# Tuning an antibody Fv against a DUF4258 protein

The target is a DUF4258 domain-containing protein from a Planctomycetota bacterium. Its site combines a short stretch of helix, several strands and neighbouring loops.

Target sequence: MNDVRVDYHWDSRPGGNIDHIRDHGLTTTMWETLYLHRHSEWTDKDDATVSVAESRLHGRLYRIVYEVDDGITPIAIIPITGFPITGFPIPRRALRRTP

Starting Fv, heavy and light variable domains: VH: QVQLQESGPGLVAPSQSLSITCTVSGFSLTDYNVNWVRQPPGKGLEWLGMINLIGDPSYNSALKSRLSISKDNSKSQVFLKMNSLHTDDTARYYCAREDSPGMDYWGQGTTVTVSS VL: DIVLTQSPASLSASVGETVTITCRASGNIYGQLAWYQQKQGKSPQLLVYYASNLADGVPSRFSGSGSGTQYSLKINSLQPDDFGSYYCQHSFSRRTFGGGTKLEIK

Computed backbone of the complex, before any changes:
Amino acid sequence: MNDVRVDYHWDSRPGGNIDHIRDHGLTTTMWETLYLHRHSEWTDKDDATVSVAESRLHGRLYRIVYEVDDGITPIAIIPITGFPITGFPIPRRALRRTP
Amino acid sequence: QVQLQESGPGLVAPSQSLSITCTVSGFSLTDYNVNWVRQPPGKGLEWLGMINLIGDPSYNSALKSRLSISKDNSKSQVFLKMNSLHTDDTARYYCAREDSPGMDYWGQGTTVTVSS
Amino acid sequence: DIVLTQSPASLSASVGETVTITCRASGNIYGQLAWYQQKQGKSPQLLVYYASNLADGVPSRFSGSGSGTQYSLKINSLQPDDFGSYYCQHSFSRRTFGGGTKLEIK
């Protein structure tokens, strides 16, 4: 259980990382939620500075790609991209559960 | 089954506008990006643009000033408009669904000929 | 914008041979590369997504690899049905296709 605060480094310039995630239908808020709830994480096999994680939002599986700068406080997360892994539809909320 | 089908004008004169409709079935446009890709006769594939699942379009930088992409989720239709046509715009035009970083289902394409 | 340089532009090979097609990106695309096969007169078909994952129904003699800026498609034990054109495509910043590779029977 980790309550470590992080700073997300977003670049709103044309061609920055906000544009990269928007192409896949992600807002910065969605991306940050995916990061916070990630259930797996590994480093890229060919670039040890690049982290990859998988996470689920509204039932859809996503992959997010980022760099981590843990040499500063708070730790900086530098988002690179994010996209859905499969075409799973967003699950409809179950009807109200009866007690 | 997932299907995409393009419908366009066939023959168009130079300087006029092109409009193509992509009608999809077997999936919701709120769940997938849709791309537009063209192929001139005997040449390679050229990406024109896309519209993402939340309705934001993106365009090929070289063509952006002439392109407009939109969709109607309730009609399962994606629209491509290209202004100021040239004979170089003669091509087969495809729409394709994107799942993860890959276009997994393609329409059969529609041929557009730009000729005086 | 990221440019994909695909090599070779054309390739002749015999049934049973193994071939490799390469795709070089002008900048890091973080594995967001797909490969397509297009047979004459047909729509493209997805072979590989996210650099190395085979699309459904694609024979295991196809394999993709690479990371960063260097990617490859390998086709083992060529079959007659494998001849046609092949394209790489990235989805990191917008989308771009490589110039294509025409694979012809020798």

Numbering runs sequentially along each chain, not by an antibody scheme. All structures and outcomes here are computed, and none is measured.

At the start, heavy CDR-H1, CDR-H2 and light CDR-L3 meet the target's helix and adjoining loop, from His20 to Gly25. CDR-H3 lies along target Phe83 to Gly87, while CDR-L1 and CDR-L2 reach the strands. Each design is compared with the working design, the best so far, which is initially the starting Fv.

## Design 1: light Gln32→Arg + light Ser91→Tyr

Predicted binding is much weaker, and the pair is dropped. Light Gln32 rests against target Phe83, and light Ser91 grazes target His24. The variant has no reliable placement, so its contacts are unknown. Either larger side chain may crowd this region.

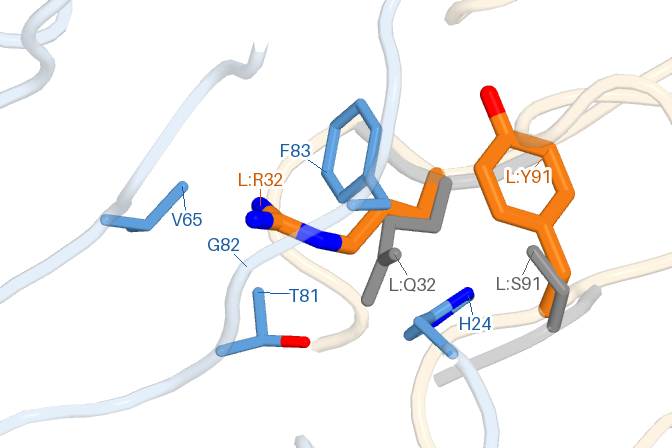
Light Gln32→Arg + Ser91→Tyr is overlaid on the earlier pose near target His24, Thr81 and Phe83, with old side chains gray, new ones orange and target residues blue. Here and below, any dashes link polar atoms that lie close in one sampled model; the description keeps to bonds found in a majority of the models.

## Design 2: heavy Leu53→Gln + heavy Asp99→Gly

This pair is predicted to be advantageous and enters the working design. In CDR-H2, Gln53 keeps leucine's contact with target Gly25 and adds a hydrogen bond to its backbone. In CDR-H3, Gly99 gives up aspartate's contacts with target Thr86 and Gly87. Light Arg95 also trades its salt bridge with target Asp23 for a bond to that residue's backbone. The gain could reflect the new bonding, a freer CDR-H3, or both.

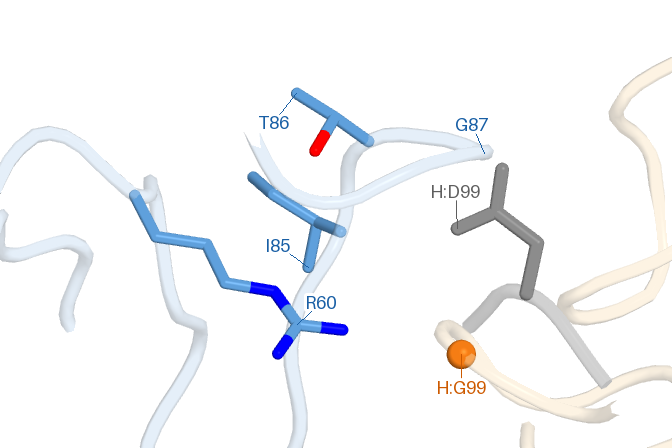
Heavy Asp99→Gly is shown beside target Arg60, Thr86 and Gly87.

## Design 3: heavy Asp31→Ala + heavy Pro101→Met

The variant is predicted to bind worse and is set aside. The backbone bond from heavy position 31 to target Arg60 disappears, and Met101 only brushes target Thr86, whereas proline lies against target Phe83. The binder shifts, and light Tyr50 leaves target Arg63. Either mutation could be responsible.

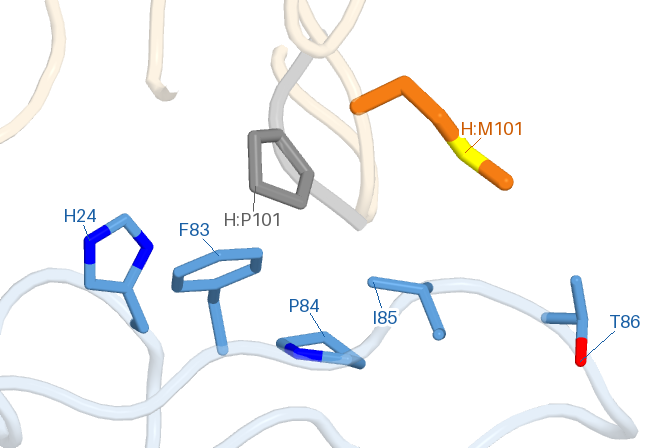
Heavy Pro101→Met is shown with target His24, Phe83 and Thr86.

## Design 4: heavy Asp31→Asn + heavy Ser100→Asn

These mutations are predicted to be neutral and are not kept. Asn31 contacts target Phe88 instead of Arg60, which now bonds to the backbone of heavy Gly99. Asn100 loosens serine's packing against target Pro84 and Ile85. Gains and losses appear to cancel.

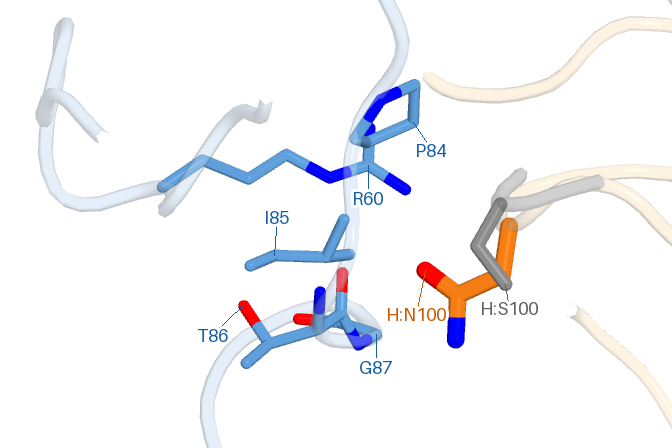
Heavy Ser100→Asn is shown with target Arg60, Pro84 and Ile85.

## Design 5: heavy Tyr32→His

Predicted binding is weaker, so tyrosine stays. It only skims target Gly87 and Phe88, but histidine makes no lasting contact, and neighbouring heavy Asp31 loses its backbone bond to target Arg60. The larger ring may help position CDR-H1.

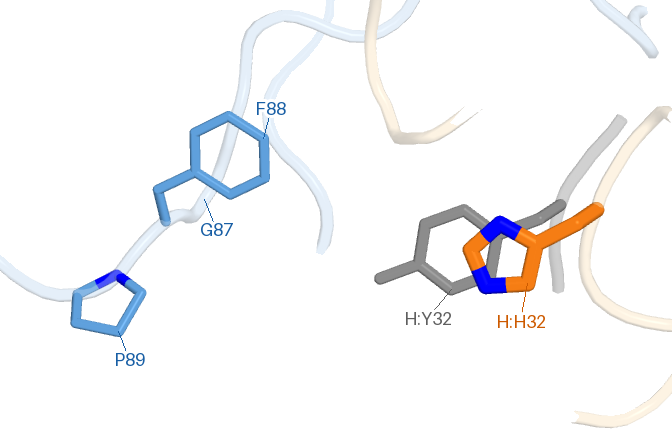
Heavy Tyr32→His is shown near target Gly87, Phe88 and Pro89.

## Design 6: light Ser91→Gly + light Arg95→Pro

The combination is predicted to be severely damaging and is discarded. In the working design, the backbone of light Ser91 bonds to target His24, and light Arg95 bonds to the backbone of target Asp23. The variant cannot be placed with confidence. Proline cannot donate a hydrogen bond and glycine adds flexibility, so either could unsettle CDR-L3.

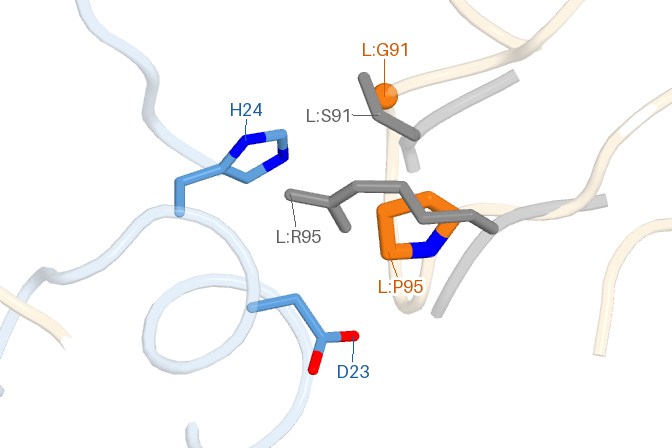
Light Ser91→Gly + Arg95→Pro is shown beside target Asp23 and His24.

## Design 7: heavy Arg97→Ile + light Phe92→Leu

Both together are predicted to be tolerated, without improving on the working design. Heavy position 97 loses a glancing contact with target Phe88. Light Leu92 retains phenylalanine's packing on target His20 and Thr81, but not Ile80. The binder moves, and new contacts, including heavy Tyr32 with target Ile90, may offset the losses.

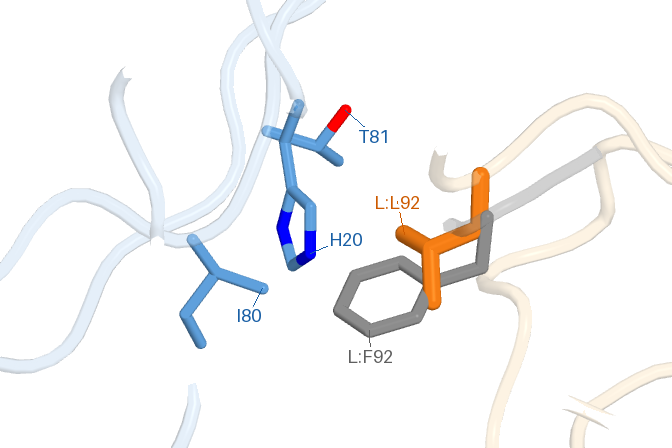
Light Phe92→Leu is shown against target His20, Ile80 and Thr81.

## Design 8: heavy Ser100→Ala + light Gln32→Leu

The variant is predicted to bind better and becomes the working design. Light Leu32 replaces glutamine's hydrogen bonds to target His24 and Thr81 with packing against His24, while keeping Phe83. Heavy Ala100 touches target Pro84 and Ile85 more lightly than serine does, and heavy Pro101 gains contact with target His24. Nonpolar surfaces plausibly suit these two target rings, although neither mutation is tested alone.

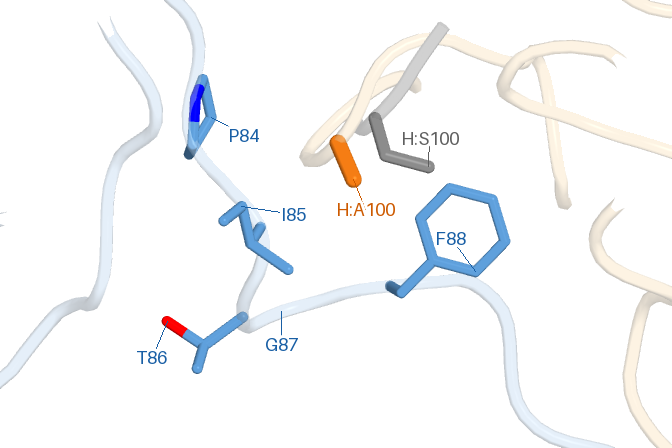
Heavy Ser100→Ala is shown along the target segment from Pro84 to Phe88.

## Design 9: heavy Ile54→Gly + heavy Pro101→Thr

Predicted binding is essentially unchanged, and neither mutation is adopted. Gly54 loses isoleucine's faint contacts with target Gly25 and Thr27, and Thr101 loses proline's packing on target His24 and Phe83. In the shifted complex, heavy Asn33 bonds to the backbone of target Asp23 and heavy Ala100 settles against target Pro84, perhaps compensating.

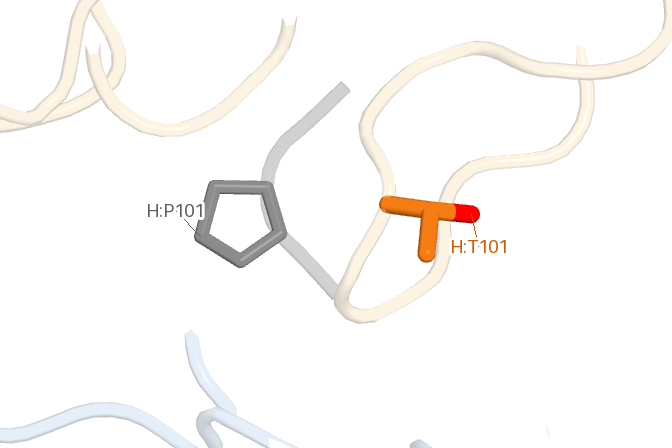
Heavy Pro101→Thr is shown with the old binder overlaid on the new pose and no target residue near enough to draw.

## Design 10: heavy Gly99→Ala + heavy Gly102→Ser

This pair is predicted to be deleterious, and both glycines stay. Position 99 makes only marginal contact before and after, and position 102 has no steady partner. Between them, however, heavy Pro101 loses target His24. Glycine permits backbone angles that other residues resist, so the cost may lie in the shape of CDR-H3.

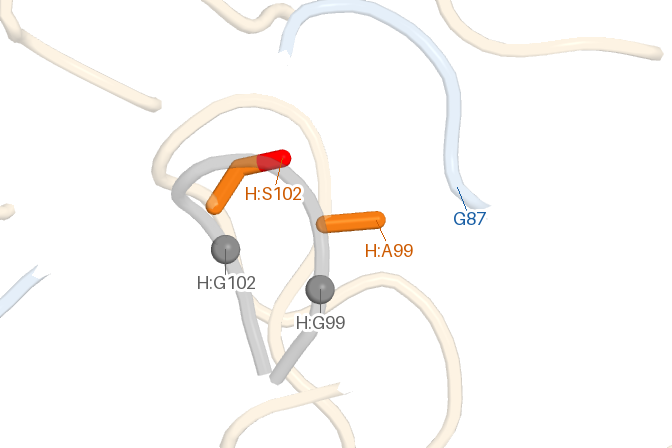
Heavy Gly99→Ala + Gly102→Ser is shown near target Gly87.

## Design 11: heavy Ala100→Lys + heavy Pro101→Phe

The variant is predicted to bind far worse and is abandoned. The compact originals sit beside target Pro84 to Gly87 and against target His24 and Phe83, respectively. With the replacements, no dependable binding geometry emerges, suggesting that the loop tip cannot accommodate this much bulk.

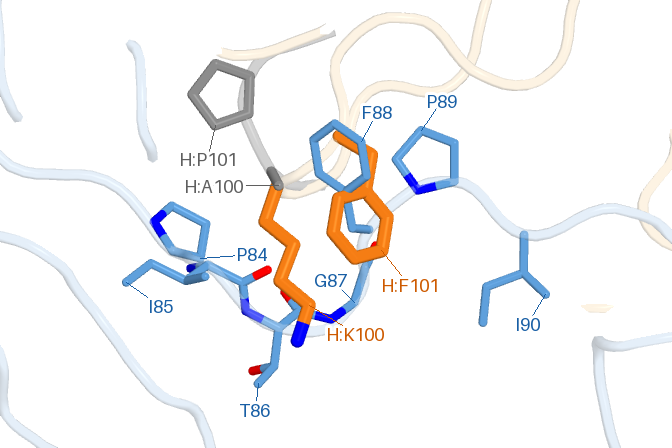
Heavy Ala100→Lys + Pro101→Phe is overlaid on the earlier pose beside target Pro84 to Ile90.

## Design 12: heavy Pro101→Leu

This single mutation is predicted to be strongly damaging, so proline remains. Leucine loses target His24 and Phe83 and merely grazes Ile85. The binder shifts, and light Tyr50 again leaves target Arg63. Hydrophobicity alone is evidently insufficient. Since threonine is tolerated in Design 9, while variants with methionine, phenylalanine or leucine fare worse, compactness may matter most here.

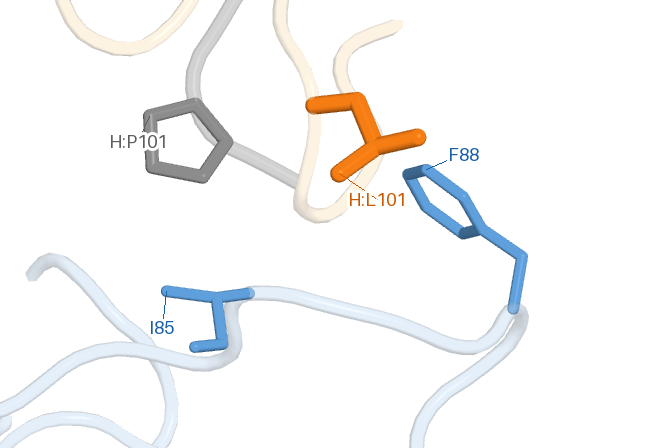
Heavy Pro101→Leu is shown near target Ile85 and Phe88, with the old binder overlaid on the new pose.

## Design 13: heavy Asp56→Asn + light Tyr30→Arg

Predicted binding is far weaker, and the working design stands. Heavy position 56 contacts target Arg22 either way, although asparagine lacks the complementary charge. Light Arg30 keeps target Ile80 and forms a salt bridge with target Asp47, but loses tyrosine's packing on target Val50 and Val65. The salt bridge apparently cannot repay the lost nonpolar contact, the lost charge, or both.

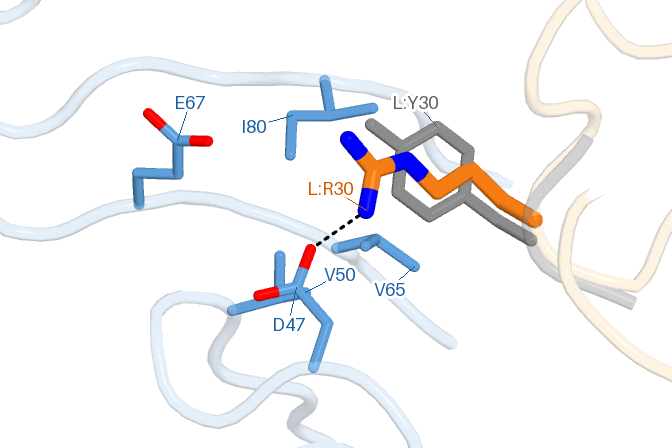
Light Tyr30→Arg is shown with target Asp47, Val50, Val65 and Ile80.

## Design 14: heavy Asn33→Ile

The mutation is predicted to be beneficial and joins the working design. In CDR-H1, asparagine only brushes target Asp23, His24 and Gly25, whereas isoleucine packs against His24. Heavy Gln53 moves its bond from the backbone of target Gly25 to that of His24, and light Leu32 gains target Thr81. This isolated change suggests that a branched nonpolar side chain fits the histidine better than a loosely engaged amide.

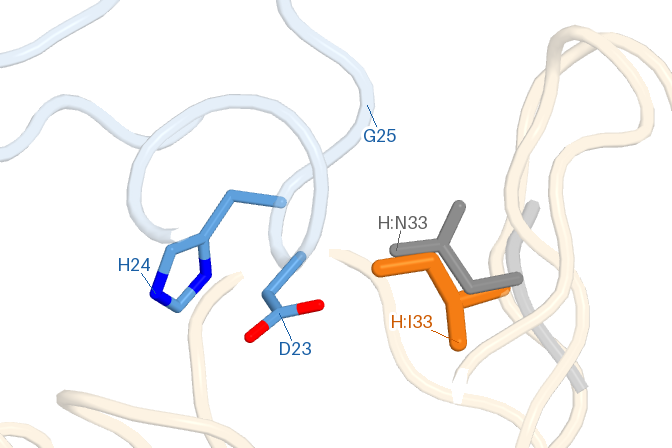
Heavy Asn33→Ile is shown beside target Asp23, His24 and Gly25.

## Design 15: heavy Asn52→Gln + light Leu32→Phe

These mutations are predicted to be highly deleterious and are not retained. Heavy Asn52 bonds to the backbone of target Arg22 and contacts Gly25, while light Leu32 fits against target Thr81 and Phe83. The variant has no credible placement. Both replacements are larger, and either might overfill its space.

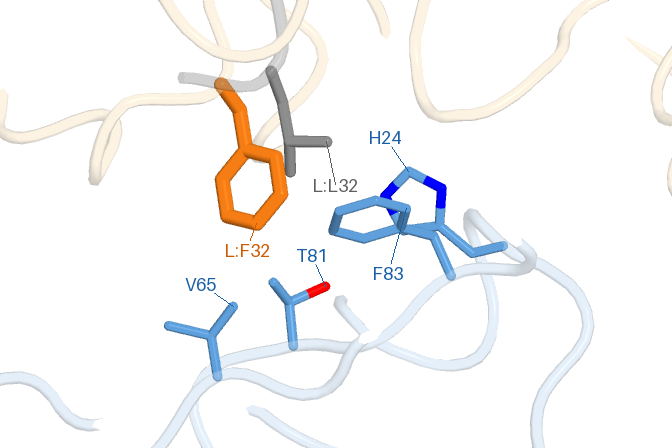
Light Leu32→Phe is shown with target His24, Val65, Thr81 and Phe83.

## Design 16: heavy Ser58→Asp

The change is predicted to be neutral, and serine stays. Its hydrogen bond to target Asp23 gives way to simple contact between two negative side chains. Repulsion might be expected, and the contacts do not explain why there is no clear penalty.

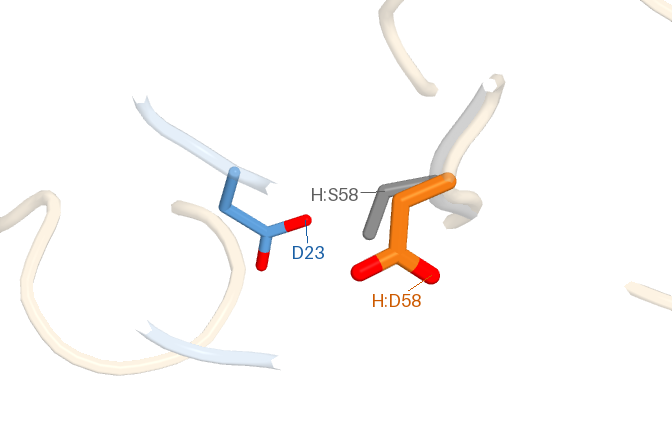
Heavy Ser58→Asp is shown next to target Asp23.

## Design 17: heavy Met50→Val + light Arg94→Trp

The variant is predicted to bind worse and is left behind. The shorter heavy Val50 no longer reaches target Asp23. Light Trp94 contacts target Gly15, and this position's backbone bond to Asp23 is lost. The binder shifts, separating heavy Ile33 and Gln53 from target His24. A looser hold on the helix is the likely cause.

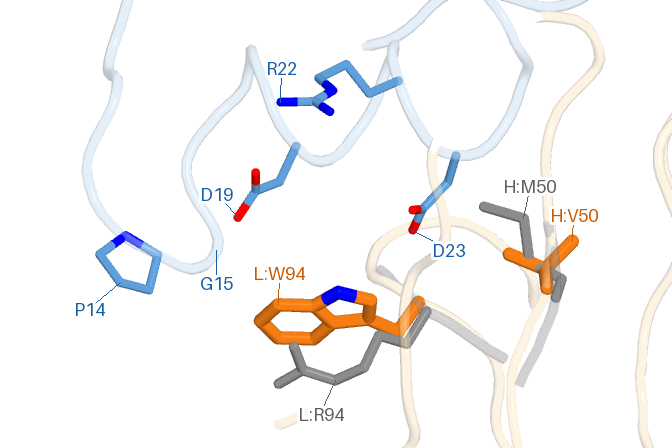
Light Arg94→Trp + heavy Met50→Val is shown with target Gly15, Arg22 and Asp23.

## Design 18: heavy Gly99→Pro + light Ser93→Asn

Predicted binding is weaker, so the pair is not carried forward. Both original residues barely engage the target. Heavy Pro99 adds a backbone bond to target Arg60 and packing on Gly87, while light Asn93 settles against target His20. Yet heavy Gln53 loses target His24, and light Leu32 loses target Thr81. Local gains may come at the expense of the overall fit.

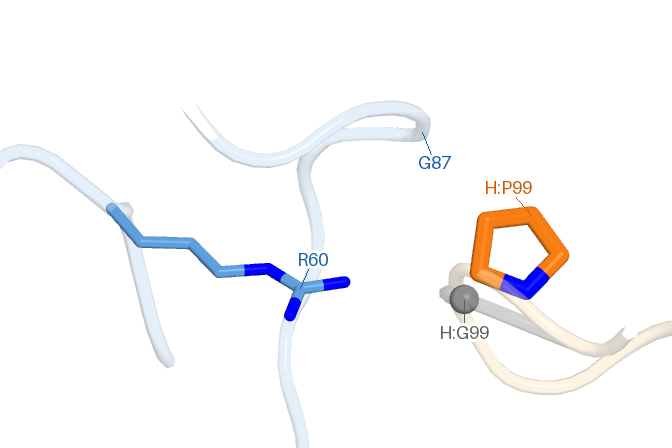
Heavy Gly99→Pro is shown with target Arg60 and Gly87.

## The resulting Fv

Design 14 is the best overall. It carries heavy Asn33→Ile + Leu53→Gln + Asp99→Gly + Ser100→Ala and light Gln32→Leu. It is predicted to bind far better than the starting Fv, with a confidently modelled interface.

Final sequence: VH: QVQLQESGPGLVAPSQSLSITCTVSGFSLTDYIVNWVRQPPGKGLEWLGMINQIGDPSYNSALKSRLSISKDNSKSQVFLKMNSLHTDDTARYYCAREGAPGMDYWGQGTTVTVSS VL: DIVLTQSPASLSASVGETVTITCRASGNIYGLLAWYQQKQGKSPQLLVYYASNLADGVPSRFSGSGSGTQYSLKINSLQPDDFGSYYCQHSFSRRTFGGGTKLEIK

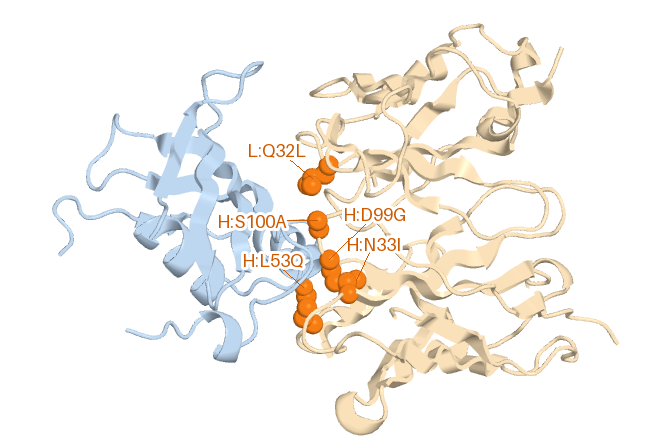
The final complex shows the target in pale blue and the binder in pale orange, with side chains that differ from the start as orange spheres.

## What this target wants from a binder

The predictions favor modestly sized nonpolar side chains around target His24 and Phe83: heavy Ile33, heavy Pro101 and light Leu32. The evidence is clearest for the heavy positions, each tested alone. They also favor a compact CDR-H3, with glycine at 99 and 102 and alanine at 100.

Around the target's helix, the favored arrangement keeps hydrogen bonds from heavy Asn52 and Gln53 and light Ser91, Arg94 and Arg95, with heavy Met50 against target Asp23. Aromatic residues complete the interface: light Tyr30 on target Ile80, light Tyr50 on target Arg63 and Phe83, and light Phe92 on target His20, Ile80 and Thr81, though leucine appears tolerated at 92. Heavy Tyr32 is preferred to histidine.

The predictions disfavor long or bulky residues at heavy 101. More tentatively, because the mutations come in pairs, they disfavor arginine or phenylalanine at light 32, glycine and proline together in CDR-L3, and trading light Tyr30's packing for a salt bridge.